# Nanobody substitutions against the flagellar protein FlgN

The target is FlgN from Pseudoalteromonas: MVNTMIEQNAIQNIQQSLIEQKQNLDALWVTLQNELEAINTRNSNALENSAKEKVTILNKISILDQKLINSPLAQIKNSIPSIKEDISAINELLSNCKQQNDLNAHAAHQTQIAVKKVTDILLGSIKSLTYDNKGKSQAGTLLSKGIKA

The starting nanobody, numbered sequentially along its chain, is: QVQLQESGGGLVQPGSSLRLSCAASGFTFSFYNMHWVRQAPGKGPEWVSIIGSDGSITNYATSVKGRFSISRDNPSKTLYLQMNSLRPEDSAVYYCARGGGYISPSSSSGTNFKYRGQGTQVTVSS

Co-folded model of the target and the binder:
């Protein structure tokens, strides 16, 4: 009885954190789409707004990633079908964000516009969803790598 | 198991309103974007509307923009479509569908969804 209640509370907290993380990635996706439009139209105000939004969103992602790393997610992610499915959806969205960020970086380079790099941050910051209890990445935090603009 | 059940269709006259509902179960409803798609007899499916997972972002097909309103209630796991000023060309089976893990800002979303319900018939005729 007690173990079942503890596991249910931990599962509920993990599910809520995954919902919030998915919302952060949705916002990042929208910000990256707006950034591409700003690059293509050379809209400096929109570029500045996109850069500010990216920093805010990446910080939120980093906070939740750390919370999930410190949770029992790694132990339960393969035993609860809904959590496994939600992680798969997050990983797909993360992959799409990385591809879009690469496209934006290429577009900015061709137009000589500075754009905040997101790739190294995303690769280093969402370890909670890929962690398998075998080892830890040496990658830096989201904030330390994302500050160089 | 993902389950989606549409309701609220019927036979109405032009200019009428209807509100469709979609009850969802078997998945974390508040995690996913949701769509409405419709299919008229003898035609292919037509995308109608999308709502983001927290309800803050919506979009519509041009044919229904200004007349239809999509909404969701995450605590009750229910998706809605408010249809106003109905026209005969709105007659179709309406399906709710679970979207992928992201929102497109474009109105040209596809109609090939892995998870959709059995649909509810809307018929608009005089």
């Amino acid at each position: 009885m007690v173990n079942t209640m503890i596991e249910q509370n931990a599962i509920q907290n993990i599910q809520q954190s995954l919902i919030e993380q998915k919302q952060n990635l949705d916002a990042l996706w929208v910000t990256l789409q707006n950034e591409l439009e700003a690059i293509n139209t050379r809209n400096s105000n929109a570029l500045e707004n996109s850069a500010k939004e990216k920093v805010t969103i990446l910080n939120k992602i980093s906070i939740l990633d750390q919370k999930l790393i410190n949770s029992p997610l790694a132990q339960i992610k393969n035993s609860i079908p809904s959590i496994k499915e939600d992680i798969s959806a997050i990983n797909e969205l993360l992959s799409n964000c990385k591809q879009q960020n690469d496209l934006n970086a290429h577009a900015a380079h061709q137009t000589q516009i500075a754009v905040k790099k997101v790739t190294d941050i995303l690769l280093g910051s969402i370890k909670s969803l890929t962690y398998d209890n075998k080892g830890k990445s040496q990658a830096g935090t989201l904030l330390s790598k994302g500050i160089k603009a | 198991q993902v389950q989606l059940q549409e309701s609220g269709g019927g036979l109405v006259q032009p200019g009428s309103s209807l509100r469709l509902s979609c009850a969802a179960s078997g998945f974390t409803f508040s995690f996913y974007n949701m769509h409405w798609v419709r299919q008229a007899p003898g035609k292919g499916p037509e995308w109608v509307s999308i709502i983001g997972s927290d309800g803050s972002i919506t979009n519509y097909a041009t044919s229904v923009k200004g007349r239809f309103s999509i909404s969701r209630d995450n605590p009750s796991k229910t998706l809605y479509l408010q249809m106003n000023s109905l026209r005969p060309e709105d007659s179709a089976v309406y399906y709710c569908a679970r979207g992928g893990g992201y929102i497109s800002p474009s109105s040209s979303s596809g109609t090939n969804f892995k998870y959709r319900g059995q649909g509810t018939q809307v018929t608009v005729s005089s």

Every structure here, and every gain or loss, is a computational estimate rather than a measurement.

## Step 1: glycine in place of Tyr102, proline in place of Ser106

Both substitutions fall in the binder's CDR3. Tyr102 lies against target Trp29, Leu93 and Asn96, while Ser106 has no lasting contact.

The pair is predicted to be beneficial and becomes the template, the design on which further substitutions are made. Gly102 only grazes target Leu93 and Asn96, and Pro106 gains no steady partner. A better loop shape may be responsible, though neither substitution can be credited alone.

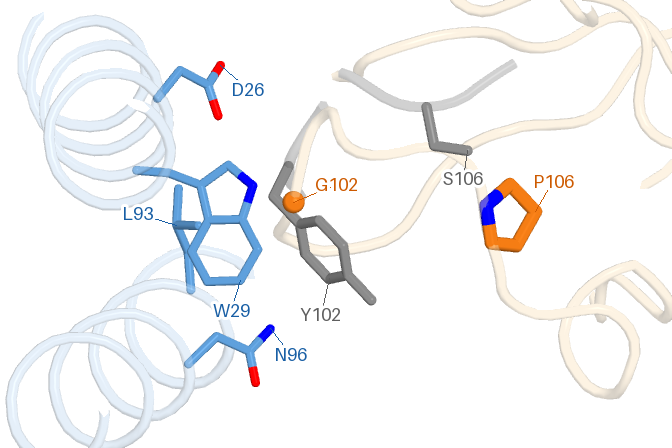
Gly102 and Pro106 are shown with target Trp29, Leu93 and Asn96, with old side chains gray, new ones orange and target residues blue. The close-ups each come from a single predicted structure, whose polar contacts are dashed; the text follows the consensus of the predictions, so the two can differ.

## Step 2: isoleucine in place of Phe31, glutamine in place of Ser53

In CDR1, Phe31 nestles among target Leu18, Ile19, Lys22, Asp86, Ala89 and Ile90. Ser53 in CDR2 brushes target Gln23 and Asp26.

The prediction is strongly deleterious, so the template stays. The variant cannot be placed reliably on FlgN. Isoleucine may fill the ring's space poorly, or glutamine may crowd its neighbors.

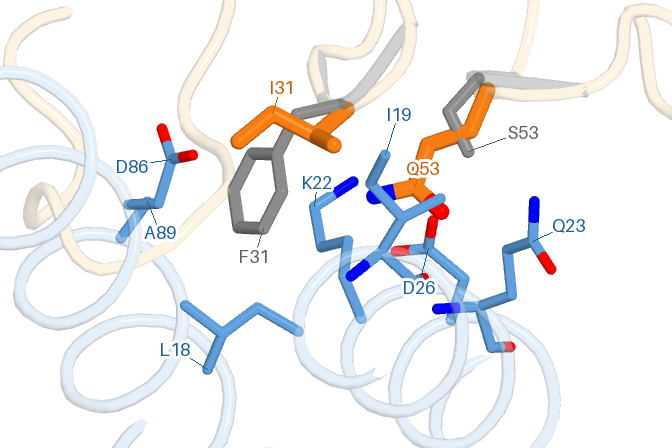
Ile31 and Gln53 are overlaid on the earlier pose, near target Ile19, Lys22 and Asp26.

## Step 3: tyrosine in place of Ile103

The template's Ile103, in CDR3, rests against target Asp26 and Trp29.

Tyrosine is predicted to be beneficial and is carried forward. It keeps the contact with target Trp29 and adds a backbone hydrogen bond to Asn96, while binder Tyr32 gains bonds to the target backbone at Glu85 and Asp86. An aromatic partner for the tryptophan plausibly seats both loops better.

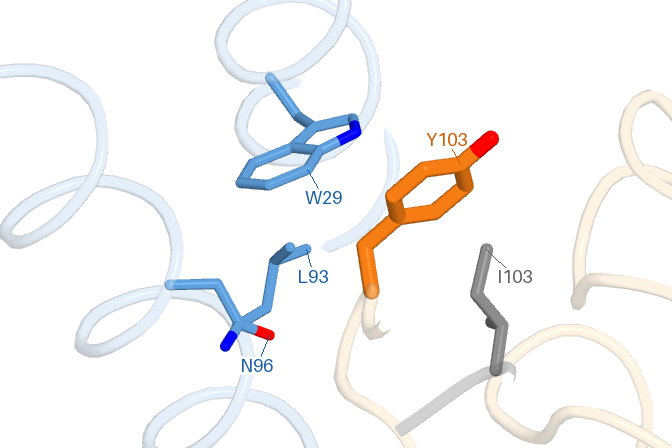
Tyr103 appears with target Trp29, Leu93 and Asn96, the old binder overlaid on the new pose.

## Step 4: proline in place of Gly101

Gly101 in CDR3 makes a backbone hydrogen bond to target Glu92.

This substitution is predicted to be strongly deleterious and is dropped. Proline contacts target Ala89, Glu92 and Leu93, but the hydrogen bond disappears, as do those gained in step 3. Its ring lacks an amide hydrogen and probably forces an unsuitable loop shape.

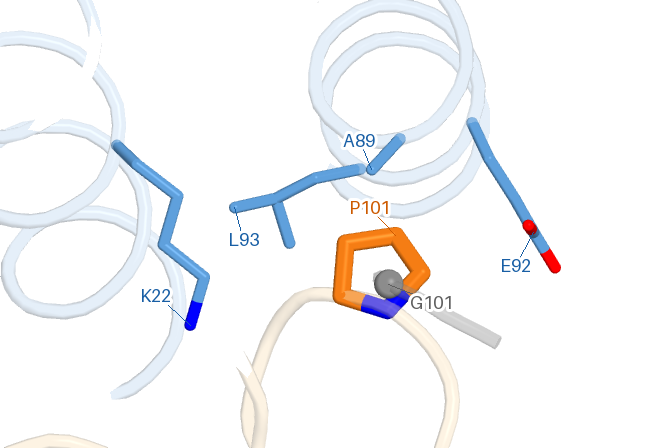
Pro101 is shown with target Ala89, Glu92 and Leu93.

## Step 5: methionine in place of Tyr103

Binder Tyr103 leans on target Trp29 and has a backbone hydrogen bond to Asn96.

Methionine is predicted to be deleterious, and tyrosine stays. The new side chain only skims target Asp26, Trp29 and Leu93, and binder Tyr32 loses contacts too. A flexible chain seems a poor replacement for a flat ring.

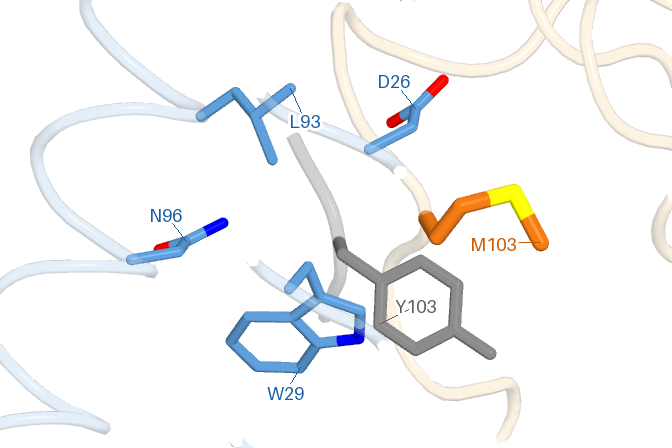
Met103 is drawn with target Asp26, Trp29, Leu93 and Asn96.

## Step 6: leucine in place of Gly101

This substitution adds a branched side chain where the binder's backbone bonds to target Glu92.

The computed effect is strongly deleterious, leaving the template unchanged. Leucine touches target Glu92 without the hydrogen bond, and binder Tyr32 again loses contacts. Because leucine has an amide hydrogen, the problem it shares with proline is more likely bulk or restricted backbone angles.

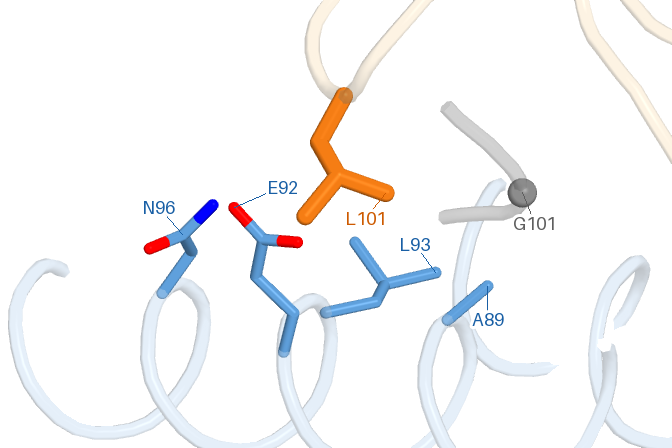
Leu101 appears with target Ala89, Glu92 and Leu93, the old binder overlaid on the new pose.

## Step 7: methionine in place of Phe31, proline in place of Arg98

Binder Phe31 covers the patch around target Leu18, Ile19 and Ile90, and Arg98 in CDR3 forms a salt bridge with target Glu85.

Together the substitutions are predicted to be strongly deleterious, and neither is kept. No dependable binding geometry emerges. Losing the ring, losing the charge or kinking the base of CDR3 could each contribute.

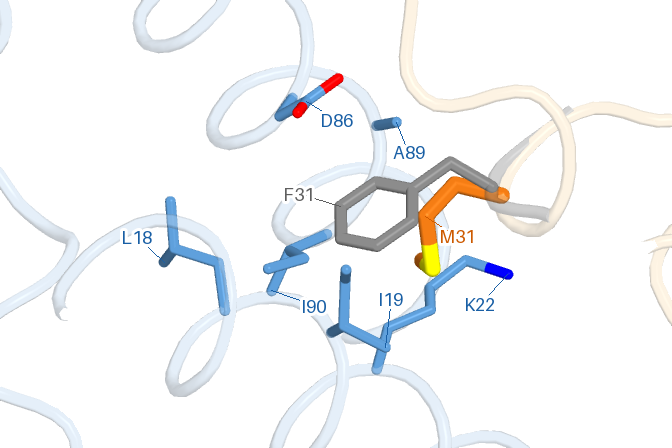
Met31 is overlaid on the earlier pose, among target Leu18, Ile19, Lys22 and Ile90.

## Step 8: tyrosine in place of Lys114

Lys114, late in CDR3, also forms a salt bridge with target Glu85.

The substitution is predicted to be beneficial and joins the template. Tyr114 has no persistent target contact. Elsewhere, binder Ile57 meets target Val30, while binder Thr28 and Tyr32 lose hydrogen bonds to target Asp86 and Glu85, respectively. These contacts do not readily explain the gain.

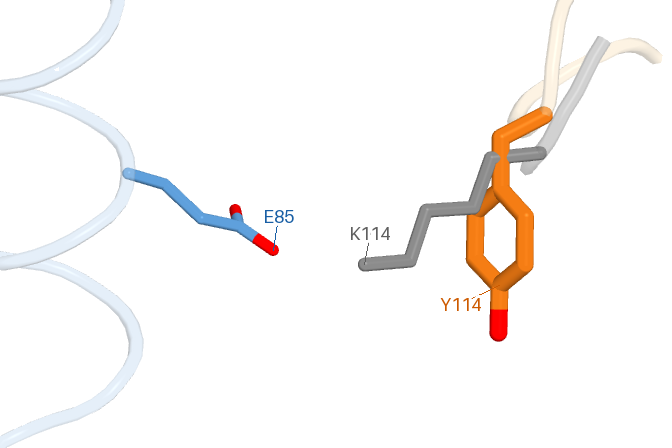
Tyr114 is shown with target Glu85.

## Step 9: valine in place of Phe31, threonine in place of Ile57

Both binder residues make nonpolar contacts, Phe31 around target Ile19 and Ile90, and Ile57 in CDR2 with target Val30.

A strongly deleterious prediction rules the pair out. The modelled complex is too uncertain to assign contacts, but two smaller side chains would probably bury less hydrophobic surface.

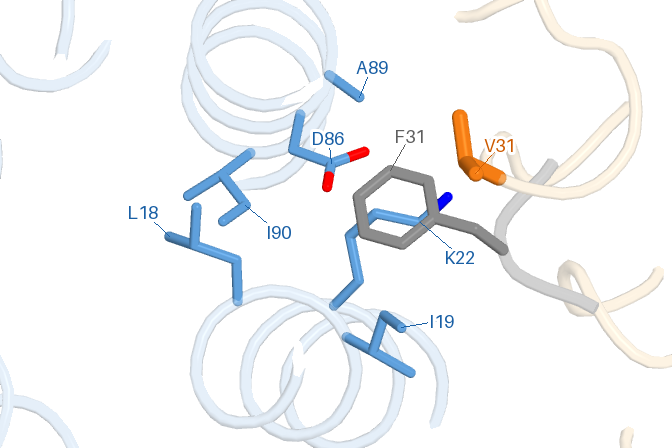
Val31 is drawn with target Leu18, Ile19, Lys22 and Ile90.

## Step 10: methionine in place of Phe31, lysine in place of Gly101

Besides its ring contacts, binder Phe31 has a backbone hydrogen bond to target Lys22, as binder Gly101 does to target Glu92.

The combination is predicted to be strongly deleterious and is set aside. With no trustworthy placement, the cause is unclear, although steps 4 and 6 suggest that a side chain at binder position 101 is costly by itself.

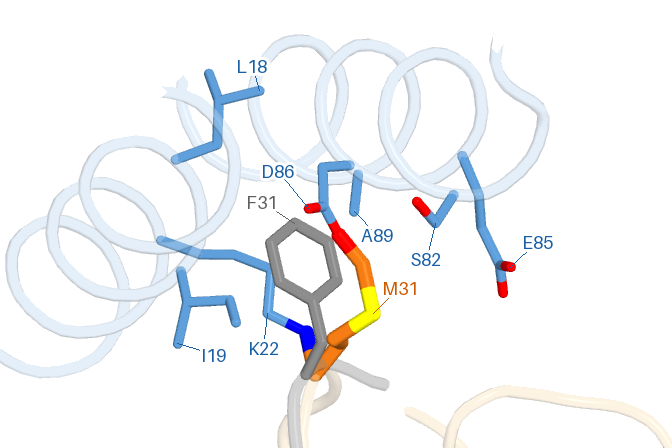
Met31 appears with target Leu18, Ile19, Lys22 and Asp86.

## Step 11: proline in place of Gly101, with Tyr114 present

In the current template, Gly101 still bonds to target Glu92.

Proline is again predicted to be strongly deleterious, so glycine remains. Simple contact replaces the hydrogen bond, binder Tyr32 leaves target Ala89, and binder Tyr103 leaves target Leu93. The disturbance appears to spread to both aromatic residues.

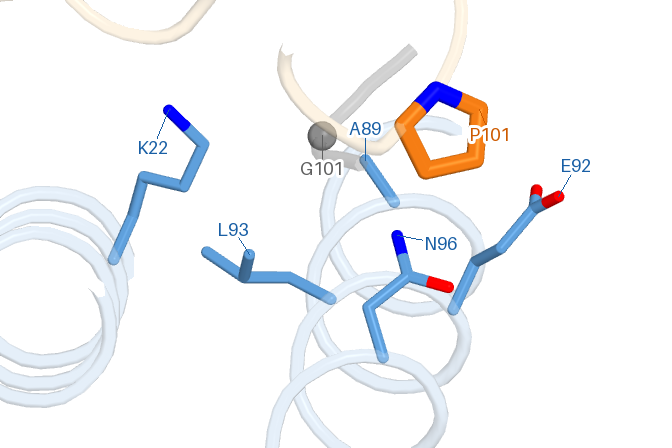
Pro101 is shown with target Ala89, Glu92, Leu93 and Asn96.

## Step 12: arginine in place of Phe31

Here only binder Phe31 changes, at its seat among target Leu18, Ile19, Lys22, Asp86 and Ile90.

The predicted result is strongly deleterious, and the template is retained. No credible docking is found. Despite the nearby aspartate, this largely nonpolar site probably resists a buried positive charge, particularly beside a lysine.

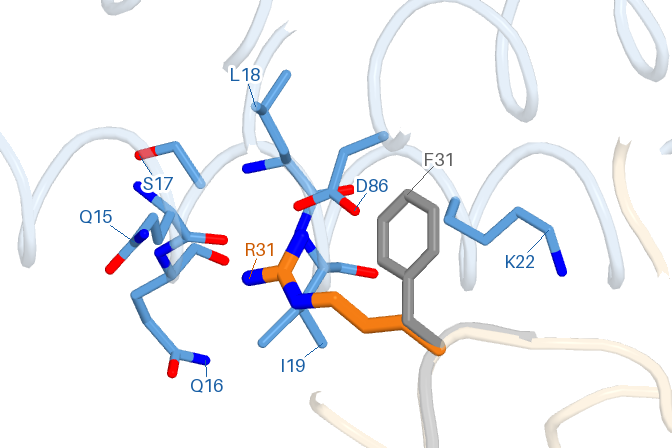
Arg31 is overlaid on the earlier pose, near target Leu18, Ile19, Lys22 and Asp86.

## Step 13: arginine in place of Ile57, tyrosine in place of Gly102

Binder Ile57 contacts target Val30, while binder Gly102 lightly brushes target Glu92, Leu93 and Asn96.

This pair is predicted to be strongly deleterious and is discarded. Tyr102 reaches target Trp29 and Asn96, but Arg57 scarcely meets Val30 and the binder shifts. Its Gly101 loses the bond to target Glu92, and its Tyr103 loses target Asp26 and Trp29. The adjacent tyrosines may compete for the tryptophan, though arginine could also be responsible.

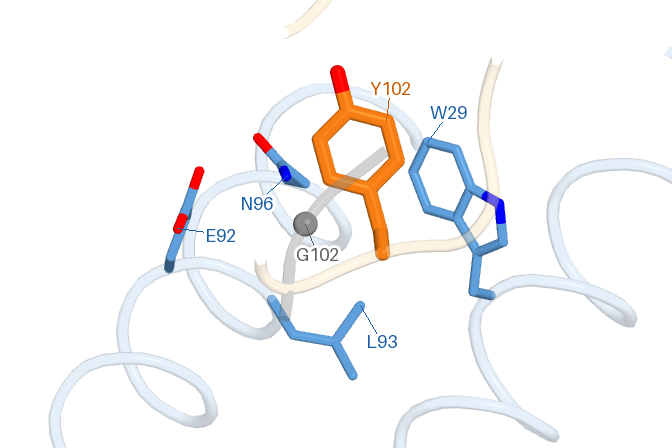
Tyr102 is drawn with target Trp29, Glu92, Leu93 and Asn96.

## Step 14: isoleucine in place of Tyr103

In this template, Tyr103 lies against target Trp29 and Leu93, hydrogen bonds to Asp26 and keeps its backbone bond to Asn96.

Restoring isoleucine is predicted to be strongly deleterious, so tyrosine stays. Ile103 touches target Asp26 and Trp29 but makes neither hydrogen bond, and binder Ser53 also loses its bond to that aspartate. As in steps 3 and 5, a ring with a polar tip seems the better fit.

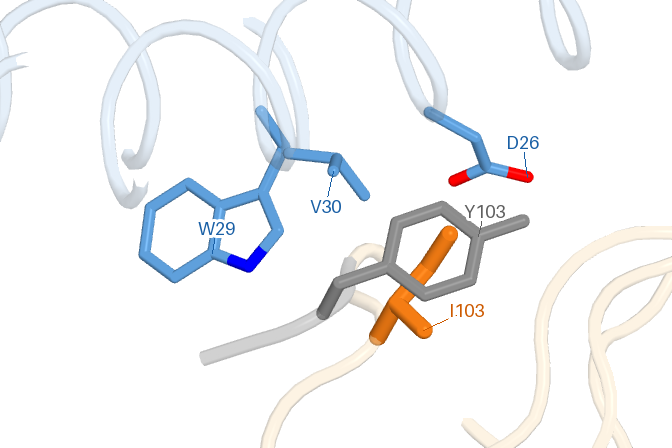
Ile103 appears with target Asp26, Trp29 and Val30, the old binder overlaid on the new pose.

## Step 15: proline in place of Gly101, arginine in place of Tyr103

These CDR3 residues link two target helices, Gly101 through target Glu92 and Tyr103 through target Asp26, Trp29, Leu93 and Asn96.

Changing both is predicted to be strongly deleterious, and the template stands. The binder's position is unresolved. Proline alone is already costly, so this says little about arginine.

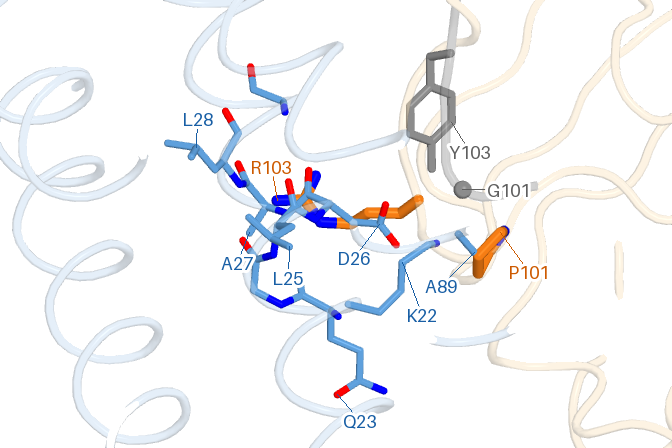
Arg103 and Pro101 are overlaid on the earlier pose, with target Lys22, Asp26, Val30 and Ala89.

## Step 16: arginine in place of Tyr32, threonine in place of Tyr103

Tyr32 in CDR1 hydrogen bonds to the side chain and backbone of target Asp86 and rests on Ala89. Binder Tyr103 holds the area around target Trp29.

The variant is predicted to be strongly deleterious and is not kept. It has no convincing binding mode, perhaps because both loops lose an aromatic anchor at once.

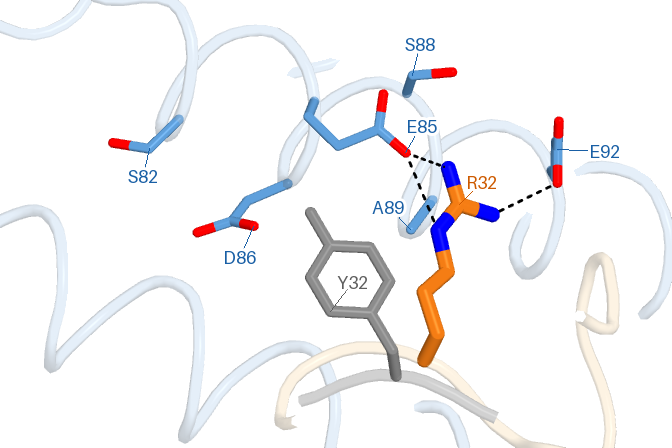
Arg32 is shown with target Glu85, Asp86 and Ala89.

## Step 17: glutamate in place of Ser53

Binder Ser53 now hydrogen bonds to target Lys22 and Asp26.

For glutamate the prediction is strongly deleterious, and serine remains. No reliable complex is obtained. A longer, negative side chain would plausibly crowd the site and repel the aspartate, outweighing any attraction to the lysine.

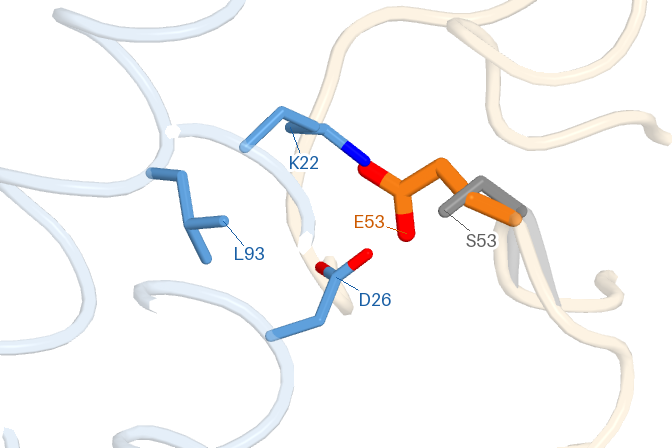
Glu53 is overlaid on the earlier pose, with target Lys22, Asp26 and Leu93.

## The final design and what FlgN favors

The best design is the template from step 8, carrying Gly102, Tyr103, Pro106 and Tyr114. It is predicted to be far better than the start, with moderate confidence in the modelled interface.

Its sequence is: QVQLQESGGGLVQPGSSLRLSCAASGFTFSFYNMHWVRQAPGKGPEWVSIIGSDGSITNYATSVKGRFSISRDNPSKTLYLQMNSLRPEDSAVYYCARGGGGYSPPSSSGTNFYYRGQGTQVTVSS

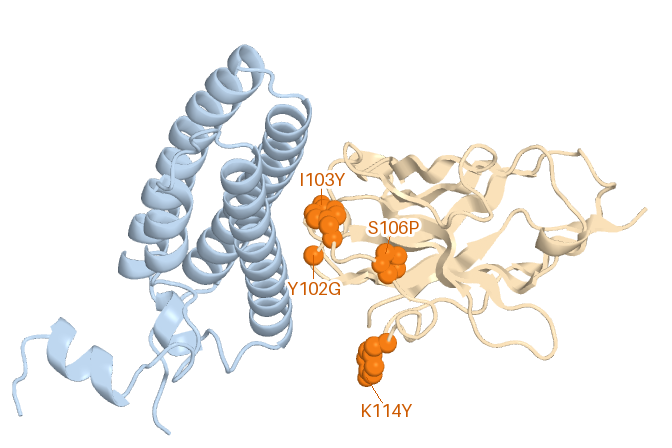
The final complex has the target in pale blue and the binder in pale orange, with side chains that differ from the start as orange spheres.

The predictions favor aromatic residues across FlgN's helices. The binder's Phe31 fills the patch around target Leu18, Ile19 and Ile90, its Tyr32 bonds to target Asp86, and its Tyr103 spans target Asp26, Trp29 and Leu93. Single substitutions support the choices at positions 31 and 103, whereas Tyr32 is changed only in a pair.

Nearby, the predictions favor small binder residues: Gly101 beside target Glu92, Ser53 beside target Lys22 and Asp26, and probably Gly102, which arrives together with Pro106. Binder Arg98 against target Glu85 and binder Ile57 against target Val30 look worth keeping, though neither is tested alone. Tyrosine is preferred to lysine at binder position 114 despite the lost salt bridge.

In the binder, the predictions argue against charged or smaller aliphatic residues at 31, glutamate at 53, proline or a bulky side chain at 101, and loss of the ring at 103.